Side-chain replacements in an antibody Fv modelled against a bacterial VOC domain-containing protein

The target is a bacterial VOC domain-containing protein, or one domain of it, with the sequence: MSTPVISGDGIFSHIFIGAADLQKSVAFYDAALGALGIKNLGPFNNGWVLFGREKPAFIIARPGNGEAPSSNGVTIGFAAATPAEVDAFHAAGLAAGGIDEGQPGARGHLPGAYAAYLRDPAGNKVCSYTFV

The starting Fv has these heavy (HC) and light (LC) chains, each numbered sequentially: VH: QVQLQQSDAELVKPGASVKISCKASGYIYDGAEMHWVKQKPEQGLEWIGYITLSNGNTKYNEKFKGKATLTADKSSSTAYMQLNSLTSEDSAVYFCKMNGKGYWGQGTTLTVSS VL: DIVMTQSQKFMSTSLGNRVSVTCKASQNVKGGLAWFQQKPGQSPKTLIYSADVRNSGVPDRFTGSGSGTDFTLTINNVQSEDLAEYFCQQSYSDTHTFGGGTKLEIK

The two are predicted to dock like this:
């Protein structure tokens, strides 16, 4: 099992994204991130839903101002250990209400990259990457 | 995926102290909180407080300060609640509950009787 | 402390009906609201967290709705196993508080 070449630099304490329908977003991330070994850690305080491996690092919540979430131009990449995990991320996310934004495969602009892209139920763009 | 196992029922005399345990098994994330809840017969639920398993930090409901003391053993993933100066008002079922996806212990019945 | 009020202490219904359990907070609790089910002699079980997110293994006939101060747990197609007491809880403030409970009886 190979270790991802891009695995983060520790510059983020967390990532926080908006959900339009929290139940649908949680179901999507349960499935897609579950395929990467990233677990739903449950609610926190005022209804945030936490995800992580060892520590909470990815948070879903309703936007505080009550408006629709907006993240045009943002892509959040989740580390995968193997191409099989990237495949599973994409398949599980599609089955759980995601939209295809790029099938699993090589990426010509990143030598050795194997990645897949999805839109979550709120329209946020996410991907999973591993480098072979 | 987390299971909480509480210590057995207790029968104690007024004025005594008791220590109830709650052992967590399964996946427990860094920063997870163990909460304690009191339920008297015929009554609702009262929140006592919590302890953060990784660092021992506590928060108490003011009503229970001085009555309850929360501690934890990080190496065994076990939380403890000590109840002091027991009276009949302390007779209840006590639950531990981990924050997160609905993990509750089975409850520990405390009976304070002479 | 934030007072959580469940105005109906008892509700009675028939199998297959729809029932709604209400919970009103004395202050805005945003999405820090959970619903628990407690059957006689058992520990509570979490049905809904974050106001409307169904916990794992909870049938989809249970739904949570509402925000701010007014919250509802709806049980569609009531089954015999739904005989229980239902509690809301806010976790928004430093001192968590529970509603007084609503006992559901099935005719």
């Amino acid at each position: 099992m190979s270790t991802p070449v891009i695995s983060g630099d520790g510059i983020f304490s967390h990532i926080f994204i908006g959900a339009a329908d929290l139940q649908k977003s949680v179901a999507f991330y349960d499935a897609a991130l579950g395929a990467l070994g990233i677990k739903n850690l449950g609610p926190f305080n005022n209804g945030w839903v936490l995800f992580g491996r060892e520590k909470p690092a990815f948070i879903i919540a309703r936007p505080g101002n009550g408006e629709a979430p907006s993240s045009n131009g943002v892509t959040i990449g989740f580390a995968a250990a193997t191409p099989a995990e990237v495949d599973a991320f994409h398949a599980a996310g599609l089955a759980a209400g995601g939209i295809d934004e790029g099938q699993p495969g090589a990426r010509g602009h990143l030598p050795g990259a194997y990645a897949a892209y999805l839109r979550d139920p709120a329209g946020n763009k996410v991907c999973s990457y591993t480098f072979v | 995926q987390v299971q909480l196992q509480q210590s057995d029922a207790e029968l104690v005399k007024p004025g005594a102290s008791v220590k109830i345990s709650c052992k967590a098994s399964g996946y427990i994330y860094d920063g997870a909180e163990m909460h304690w809840v009191k339920q008297k017969p015929e009554q609702g639920l009262e929140w006592i407080g919590y302890i953060t398993l990784s660092n021992g930090n506590t928060k108490y409901n003011e009503k229970f300060k001085g009555k309850a003391t929360l501690t934890a053993d990080k190496s065994s993933s076990t939380a403890y609640m000590q109840l002091n100066s027991l009276t009949s008002e302390d007779s209840a079922v006590y639950f531990c509950k981990m924050n997160g996806k609905g993990y509750w212990g089975q409850g520990t019945t405390l009976t304070v009787s002479s | 402390d934030i007072v959580m009020t469940q105005s109906q202490k008892f509700m009675s219904t028939s199998l297959g009906n729809r029932v709604s359990v209400t919970c009103k907070a004395s202050q805005n609790v945003k999405g820090g609201l959970a619903w628990f089910q407690q059957k006689p002699g058992q520990s509570p079980k979490t049905l809904i967290y974050s106001a409307d997110v169904r916990n794992s293994g909870v049938p989809d006939r249970f739904t949570g709705s509402g925000s701010g101060t007014d919250f509802t747990l709806t049980i569609n197609n009531v089954q015999s196993e739904d005989l229980a007491e239902y509690f809301c809880q806010q976790s928004y403030s430093d001192t968590h508080t529970f509603g007084g409970g609503t006992k559901l009886e099935i005719k």

All structures and effects on binding reported here come from computation, and none has been measured.

The first mutant, HC Tyr29Ile + LC Tyr49Trp, is predicted to bind far less strongly than the starting Fv. In the parent sequence, HC Tyr29 rests against target Leu41 and Pro56, while LC Tyr49, a framework residue, hydrogen-bonds to target Asn40 and lies against Pro43 and Val49. The mutant cannot be placed reliably on the target. Isoleucine lacks the broad aromatic face of tyrosine, and tryptophan is bulkier and has no hydroxyl, so either replacement could be responsible.

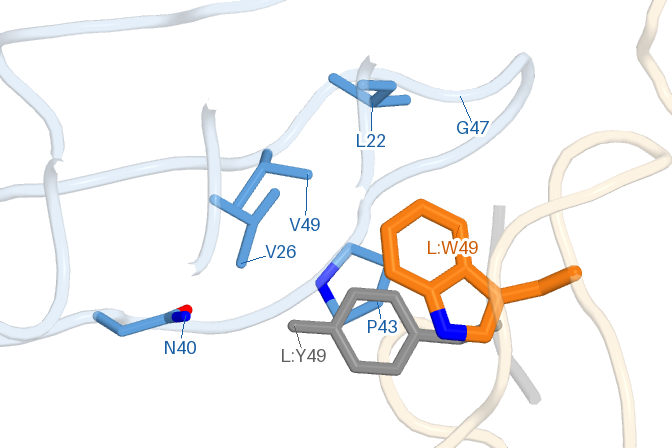
LC Tyr49Trp near target Asn40, Pro43 and Val49, with the old side chain gray, the new one orange and target residues blue. The close-ups each come from a single predicted structure, whose polar contacts are dashed; the discussion ignores those that don't recur across predictions.

As far as predicted binding goes, LC Tyr92Gln is beneficial. The tyrosine in CDR-L3 leans on target Asn46, whereas glutamine only brushes Asn45 and Asn46. A backbone hydrogen bond also appears between LC Gly32 and target Asn46, suggesting that removing the ring lets the light chain settle closer to this polar loop. Gln92 enters the parent sequence.

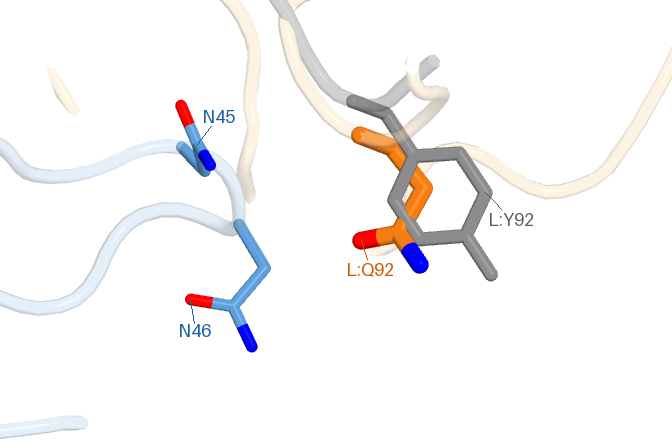
LC Tyr92Gln beside target Asn45 and Asn46.

Set against the parent sequence, HC Ala32Tyr + HC Lys101Asn is a weaker predicted binder. Tyr32 reaches target Leu41, which alanine did not, and hydrogen-bonds to its backbone. Asn101 gives up the lysine's contact with target Asn40 and only grazes Leu41. Meanwhile, HC Tyr29 trades Leu41 for target Lys55, and HC Asp30 loses its contacts with target Glu54 and Lys55. The new ring may gain its place by displacing the rest of CDR-H1.

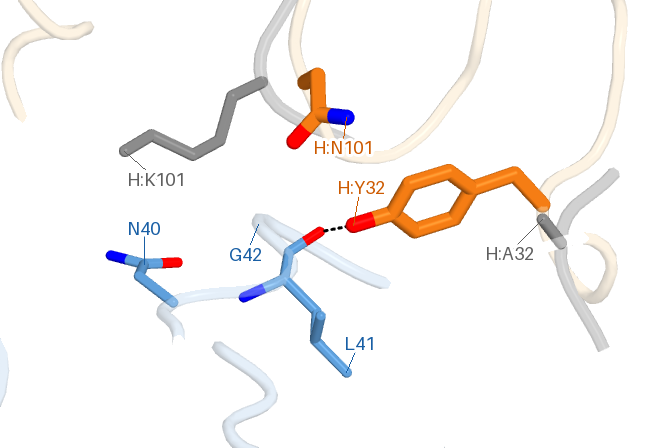
HC Ala32Tyr + HC Lys101Asn with target Asn40, Leu41 and Gly42.

The mutant HC Gly100Val + LC His96Leu registers a fall in computed affinity. Valine in CDR-H3 makes firmer contact with target Leu41 than glycine did, but leucine in CDR-L3 loses the histidine's light touch on target Asn45. LC Gly32 and LC Ser91 lose their hydrogen bonds to the target's Asn45–Asn46 loop, and HC Asp30 leaves target Lys55. The added hydrophobic contact apparently does not make up for these losses.

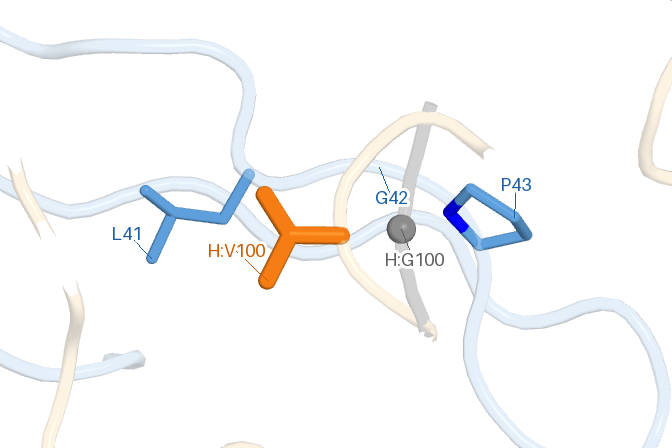
HC Gly100Val alongside target Leu41, Gly42 and Pro43.

The LC Asp52Tyr + LC His96Arg mutant is predicted to bind more strongly. Asp52 in CDR-L2 forms a salt bridge with target Arg62. Tyrosine gives up the charge pairing but hydrogen-bonds to the same arginine and lies against both it and Leu22 of the target helix. Arg96, longer than histidine and rich in donors, turns a glancing contact with target Asn45 into a hydrogen bond. Either change could account for the gain, and both are carried forward.

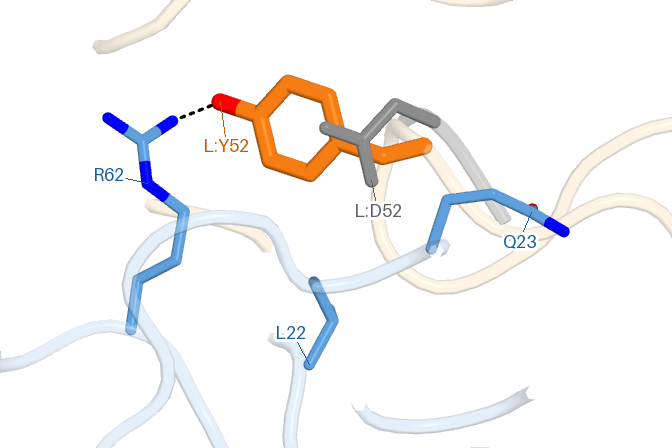
LC Asp52Tyr with target Leu22, Gln23 and Arg62.

For binding to the target, LC Gly31Ala + LC Tyr52His is predicted to be severely detrimental, and the model finds no dependable arrangement for the complex. Gly31 in CDR-L1 skims target Asn46 and Gly47, where even a methyl group may be too much. Histidine is shorter than tyrosine and may fail to span target Leu22 and Arg62. The two effects cannot be separated.

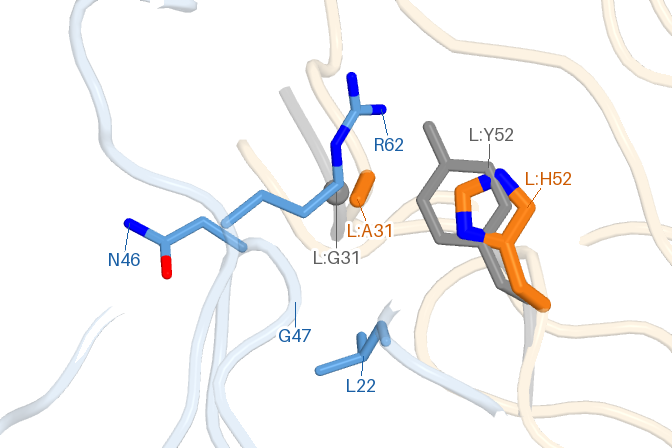
LC Gly31Ala + LC Tyr52His near target Leu22, Asn46, Gly47 and Arg62.

Compared with the parent sequence, LC Gly32Ala + LC Ser91Lys is expected to be a much weaker binder. Gly32 lies close to target Asn45 through Gly47, and Ser91 sits against Asn45 and hydrogen-bonds to its backbone. The mutant has no well-defined binding mode. Both replacements add volume beside the same target loop, making crowding a plausible cause.

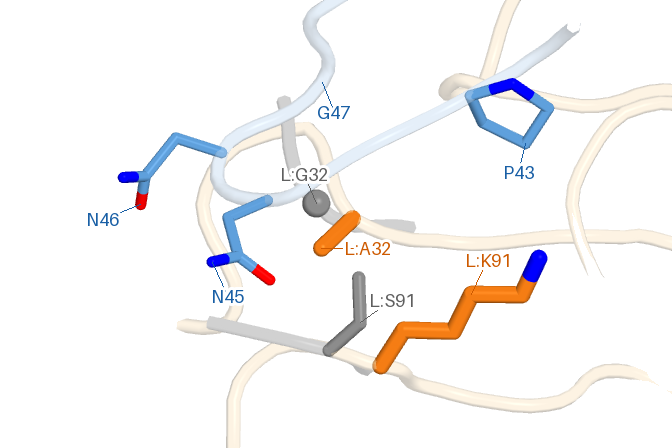
LC Gly32Ala + LC Ser91Lys around target Asn45, Asn46 and Gly47.

HC Lys101Asn alone leaves computed affinity about level. The lysine lies along target Asn40 and Gly42, and asparagine substitutes a hydrogen bond to the Asn40 backbone. A positive charge therefore seems dispensable here. The result also points to HC Ala32Tyr as the likelier liability in the earlier pairing, although that mutant had a different parent sequence. Lys101 is retained.

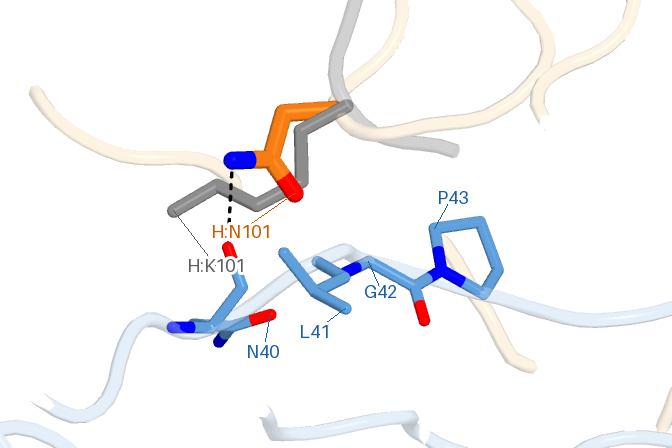
HC Lys101Asn beside target Asn40, Leu41, Gly42 and Pro43.

The HC Lys101Tyr + LC Ser91Lys mutant is expected to bind far less strongly. Its position on the target is too uncertain for new contacts to be assigned. A rigid ring replaces the flexible lysine beside target Asn40 and Gly42, and a long cation replaces the serine at target Asn45. Both mutants containing LC Ser91Lys fare badly, which casts suspicion on that replacement without isolating it.

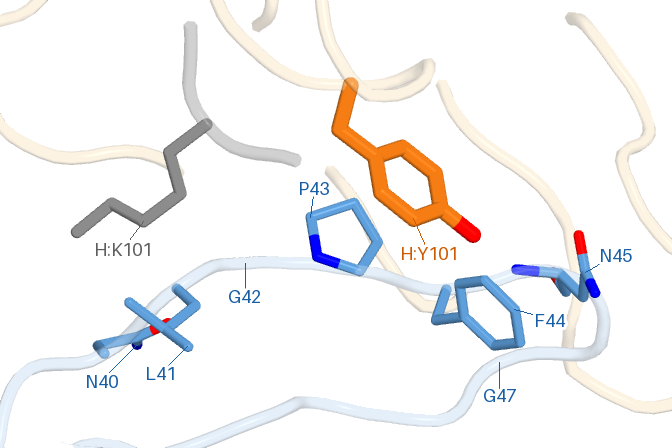
HC Lys101Tyr laid onto the earlier design's pose, with target Asn40 through Asn45 and Gly47.

In terms of modelled binding, LC Tyr49Phe is strongly detrimental and leaves no trustworthy complex. Phenylalanine keeps the ring that lies against target Gly42, Pro43 and Val49, removing only the hydroxyl that bonds to target Asn40. That hydrogen bond thus appears to be an important anchor, consistent with the poor showing of the mutant carrying tryptophan here.

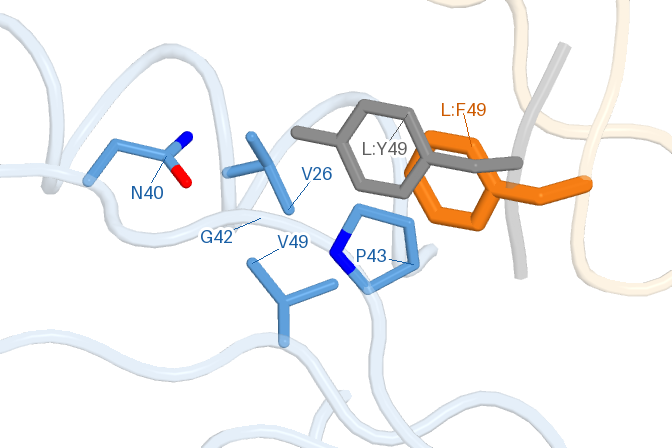
LC Tyr49Phe among target Val26, Asn40, Gly42, Pro43 and Val49.

Relative to the parent sequence, HC Tyr29Met + LC Val53Asn is a far weaker predicted binder, and its placement is unresolved. Methionine removes the aromatic face from target Leu41 and Pro56, while asparagine puts a polar amide where valine meets Leu22 and Val26 of the target helix. Each change plausibly weakens a hydrophobic patch, but their shares are unknown.

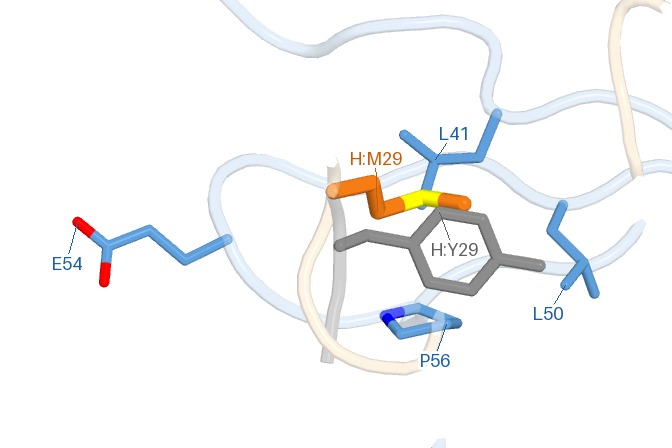
HC Tyr29Met laid onto the earlier design's pose, with target Leu41, Leu50, Glu54 and Pro56.

HC Asp30Arg brings a steep drop in computed affinity, with no credible bound structure. In the parent sequence, this CDR-H1 aspartate only skirts target Glu54, Lys55 and Pro56. Such light contacts do not explain so large an effect, though a bulky cation near Lys55 or a change in loop shape could contribute.

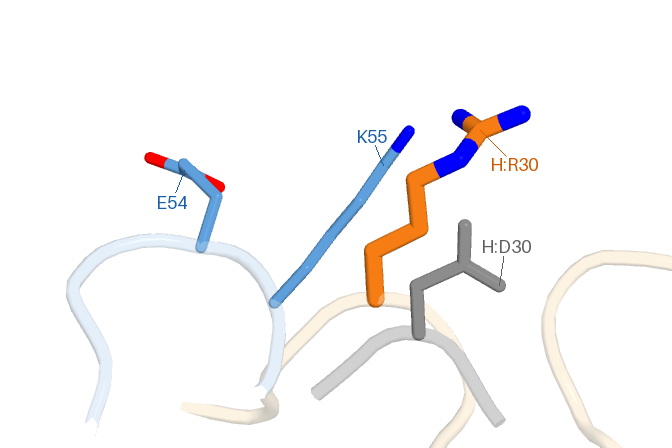
HC Asp30Arg next to target Glu54 and Lys55.

The HC Glu33Asp + LC Tyr49Phe mutant is predicted to bind much less strongly, and it too lacks a reliable placement. HC Glu33 has no persistent contact with the target. Since removing the LC Tyr49 hydroxyl is enough to produce this outcome, the mutant shows only that shortening the acid offers no rescue.

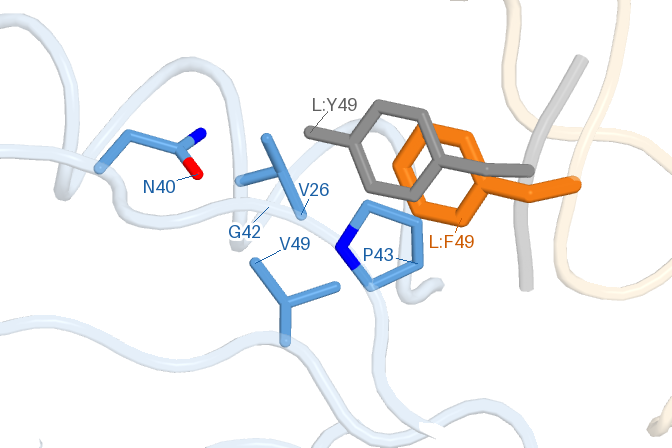
LC Tyr49Phe with target Asn40, Pro43 and Val49.

Where predicted binding is concerned, HC Ile28Ser + LC Lys30Glu is favorable. Ile28 in CDR-H1 makes no lasting target contact, whereas serine hydrogen-bonds to target Lys39. In CDR-L1, glutamate converts the lysine's faint contact with target Asn46 into a hydrogen bond. HC Tyr27 loses its contact with target Lys39 and its bond to the Arg53 backbone, but the new polar pairings seem to outweigh this. Both replacements join the parent sequence.

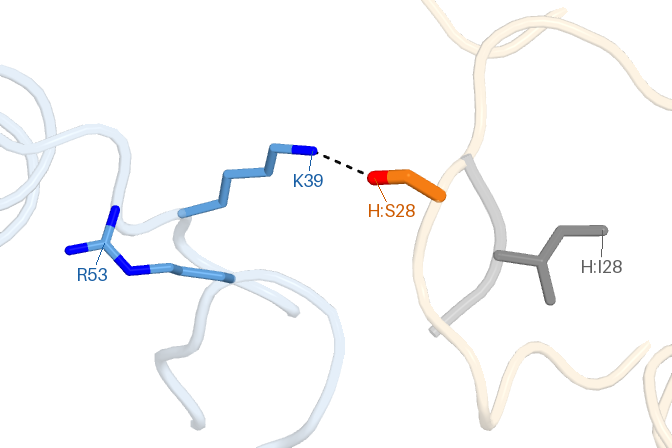
HC Ile28Ser near target Lys39 and Arg53.

Set beside the parent sequence, HC Ser28Trp + LC Ser50Tyr is predicted to be a much weaker binder. Trp28 forfeits the bond to target Lys39 and finds no stable partner. Ser50 in CDR-L2 bonds to the backbone of target Gly47, while tyrosine reaches much further, touching Leu22, Pro43 and Trp48 and bonding to backbone along the Phe44–Trp48 stretch. The heavy chain also gains contacts, including HC Tyr29 with target Leu50. However, LC Tyr49 loses its bond to target Asn40, and LC Gly31 and Gly32 lose theirs to Asn46. The large ring may wedge the interface out of register, so that added contacts come at the expense of an anchor.

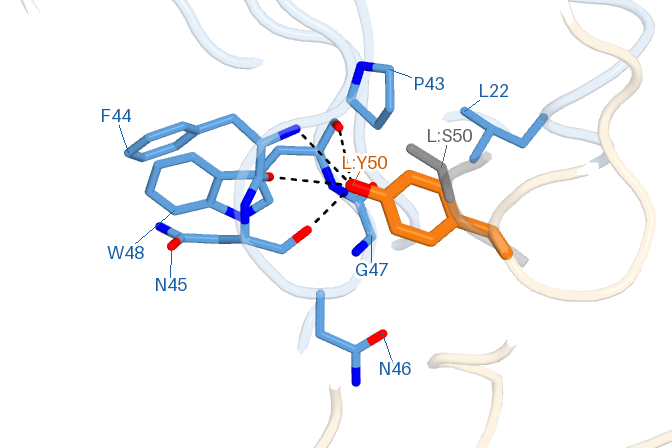
LC Ser50Tyr with target Leu22 and Pro43 through Trp48.

The mutant HC Asn99Ile + LC Ser93Asn registers a rise in computed affinity. Neither original residue engages the target consistently. Ile99 in CDR-H3 now rests against target Phe44, a natural match of aliphatic and aromatic surfaces, while Asn93 in CDR-L3 only brushes target Asn45. HC Tyr29 gains target Leu50, and HC Lys101 gains Leu41. Backbone bonding to target Asn46 shifts from LC Gly31 and Gly32 to LC Ser91, and HC Ser28 loses its bond to Lys39. The Phe44 contact is a plausible source of the gain, though it is not tested alone. Both replacements are kept.

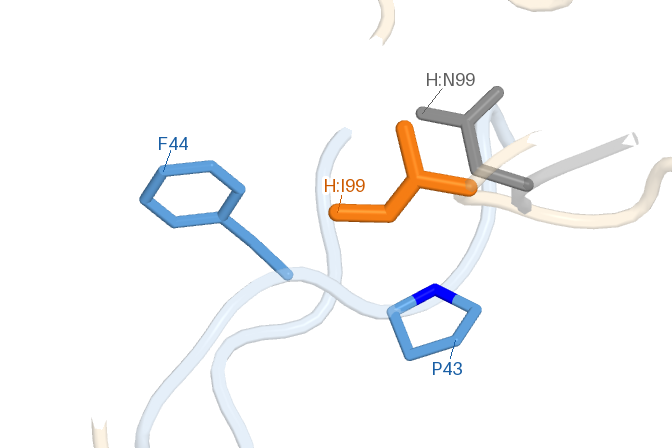
HC Asn99Ile beside target Pro43 and Phe44.

The best design overall carries HC Ile28Ser + HC Asn99Ile and LC Lys30Glu + LC Asp52Tyr + LC Tyr92Gln + LC Ser93Asn + LC His96Arg. It is predicted to bind far better than the starting Fv, through a confidently modelled interface.

Its sequence is: VH: QVQLQQSDAELVKPGASVKISCKASGYSYDGAEMHWVKQKPEQGLEWIGYITLSNGNTKYNEKFKGKATLTADKSSSTAYMQLNSLTSEDSAVYFCKMIGKGYWGQGTTLTVSS VL: DIVMTQSQKFMSTSLGNRVSVTCKASQNVEGGLAWFQQKPGQSPKTLIYSAYVRNSGVPDRFTGSGSGTDFTLTINNVQSEDLAEYFCQQSQNDTRTFGGGTKLEIK

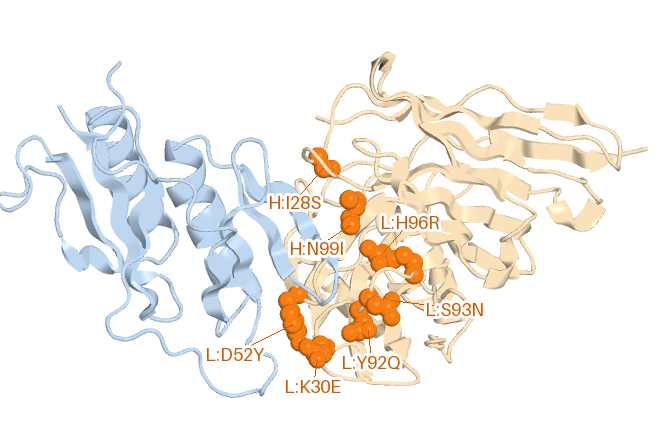
The whole final complex, with the target pale blue, the binder pale orange and side chains that differ from the start as orange spheres.

The predictions favor a binder that matches each part of this target's surface. Along the target's Asn40–Phe44 strand, they favor tyrosine at LC 49, with its hydroxyl on Asn40 and its ring against Pro43 and Val49, together with an aliphatic residue at HC 99 for Phe44 and either lysine or asparagine at HC 101. Target Leu41, Leu50 and Pro56 suit the ring of HC Tyr29. The helix at target Leu22 and Val26 suits LC Val53 and LC Tyr52, which also bonds to Arg62, while the backbone of LC Arg54 holds target Gln23. The target's Asn45–Gly47 loop is best served by polar partners, namely LC Glu30, LC Arg96, LC Ser50 and the backbones of LC Ser91 and Gln92.

The clearest changes to avoid, each tested alone, are removing the LC Tyr49 hydroxyl and placing arginine at HC 30. Paired replacements argue more tentatively against enlarging LC Gly31, Gly32, Ser50 or Ser91, adding bulk at HC 32 or 100, and giving up the tyrosines at HC 29 and LC 52 or the valine at LC 53. Extra contacts appear worthwhile only when the existing anchors stay in place.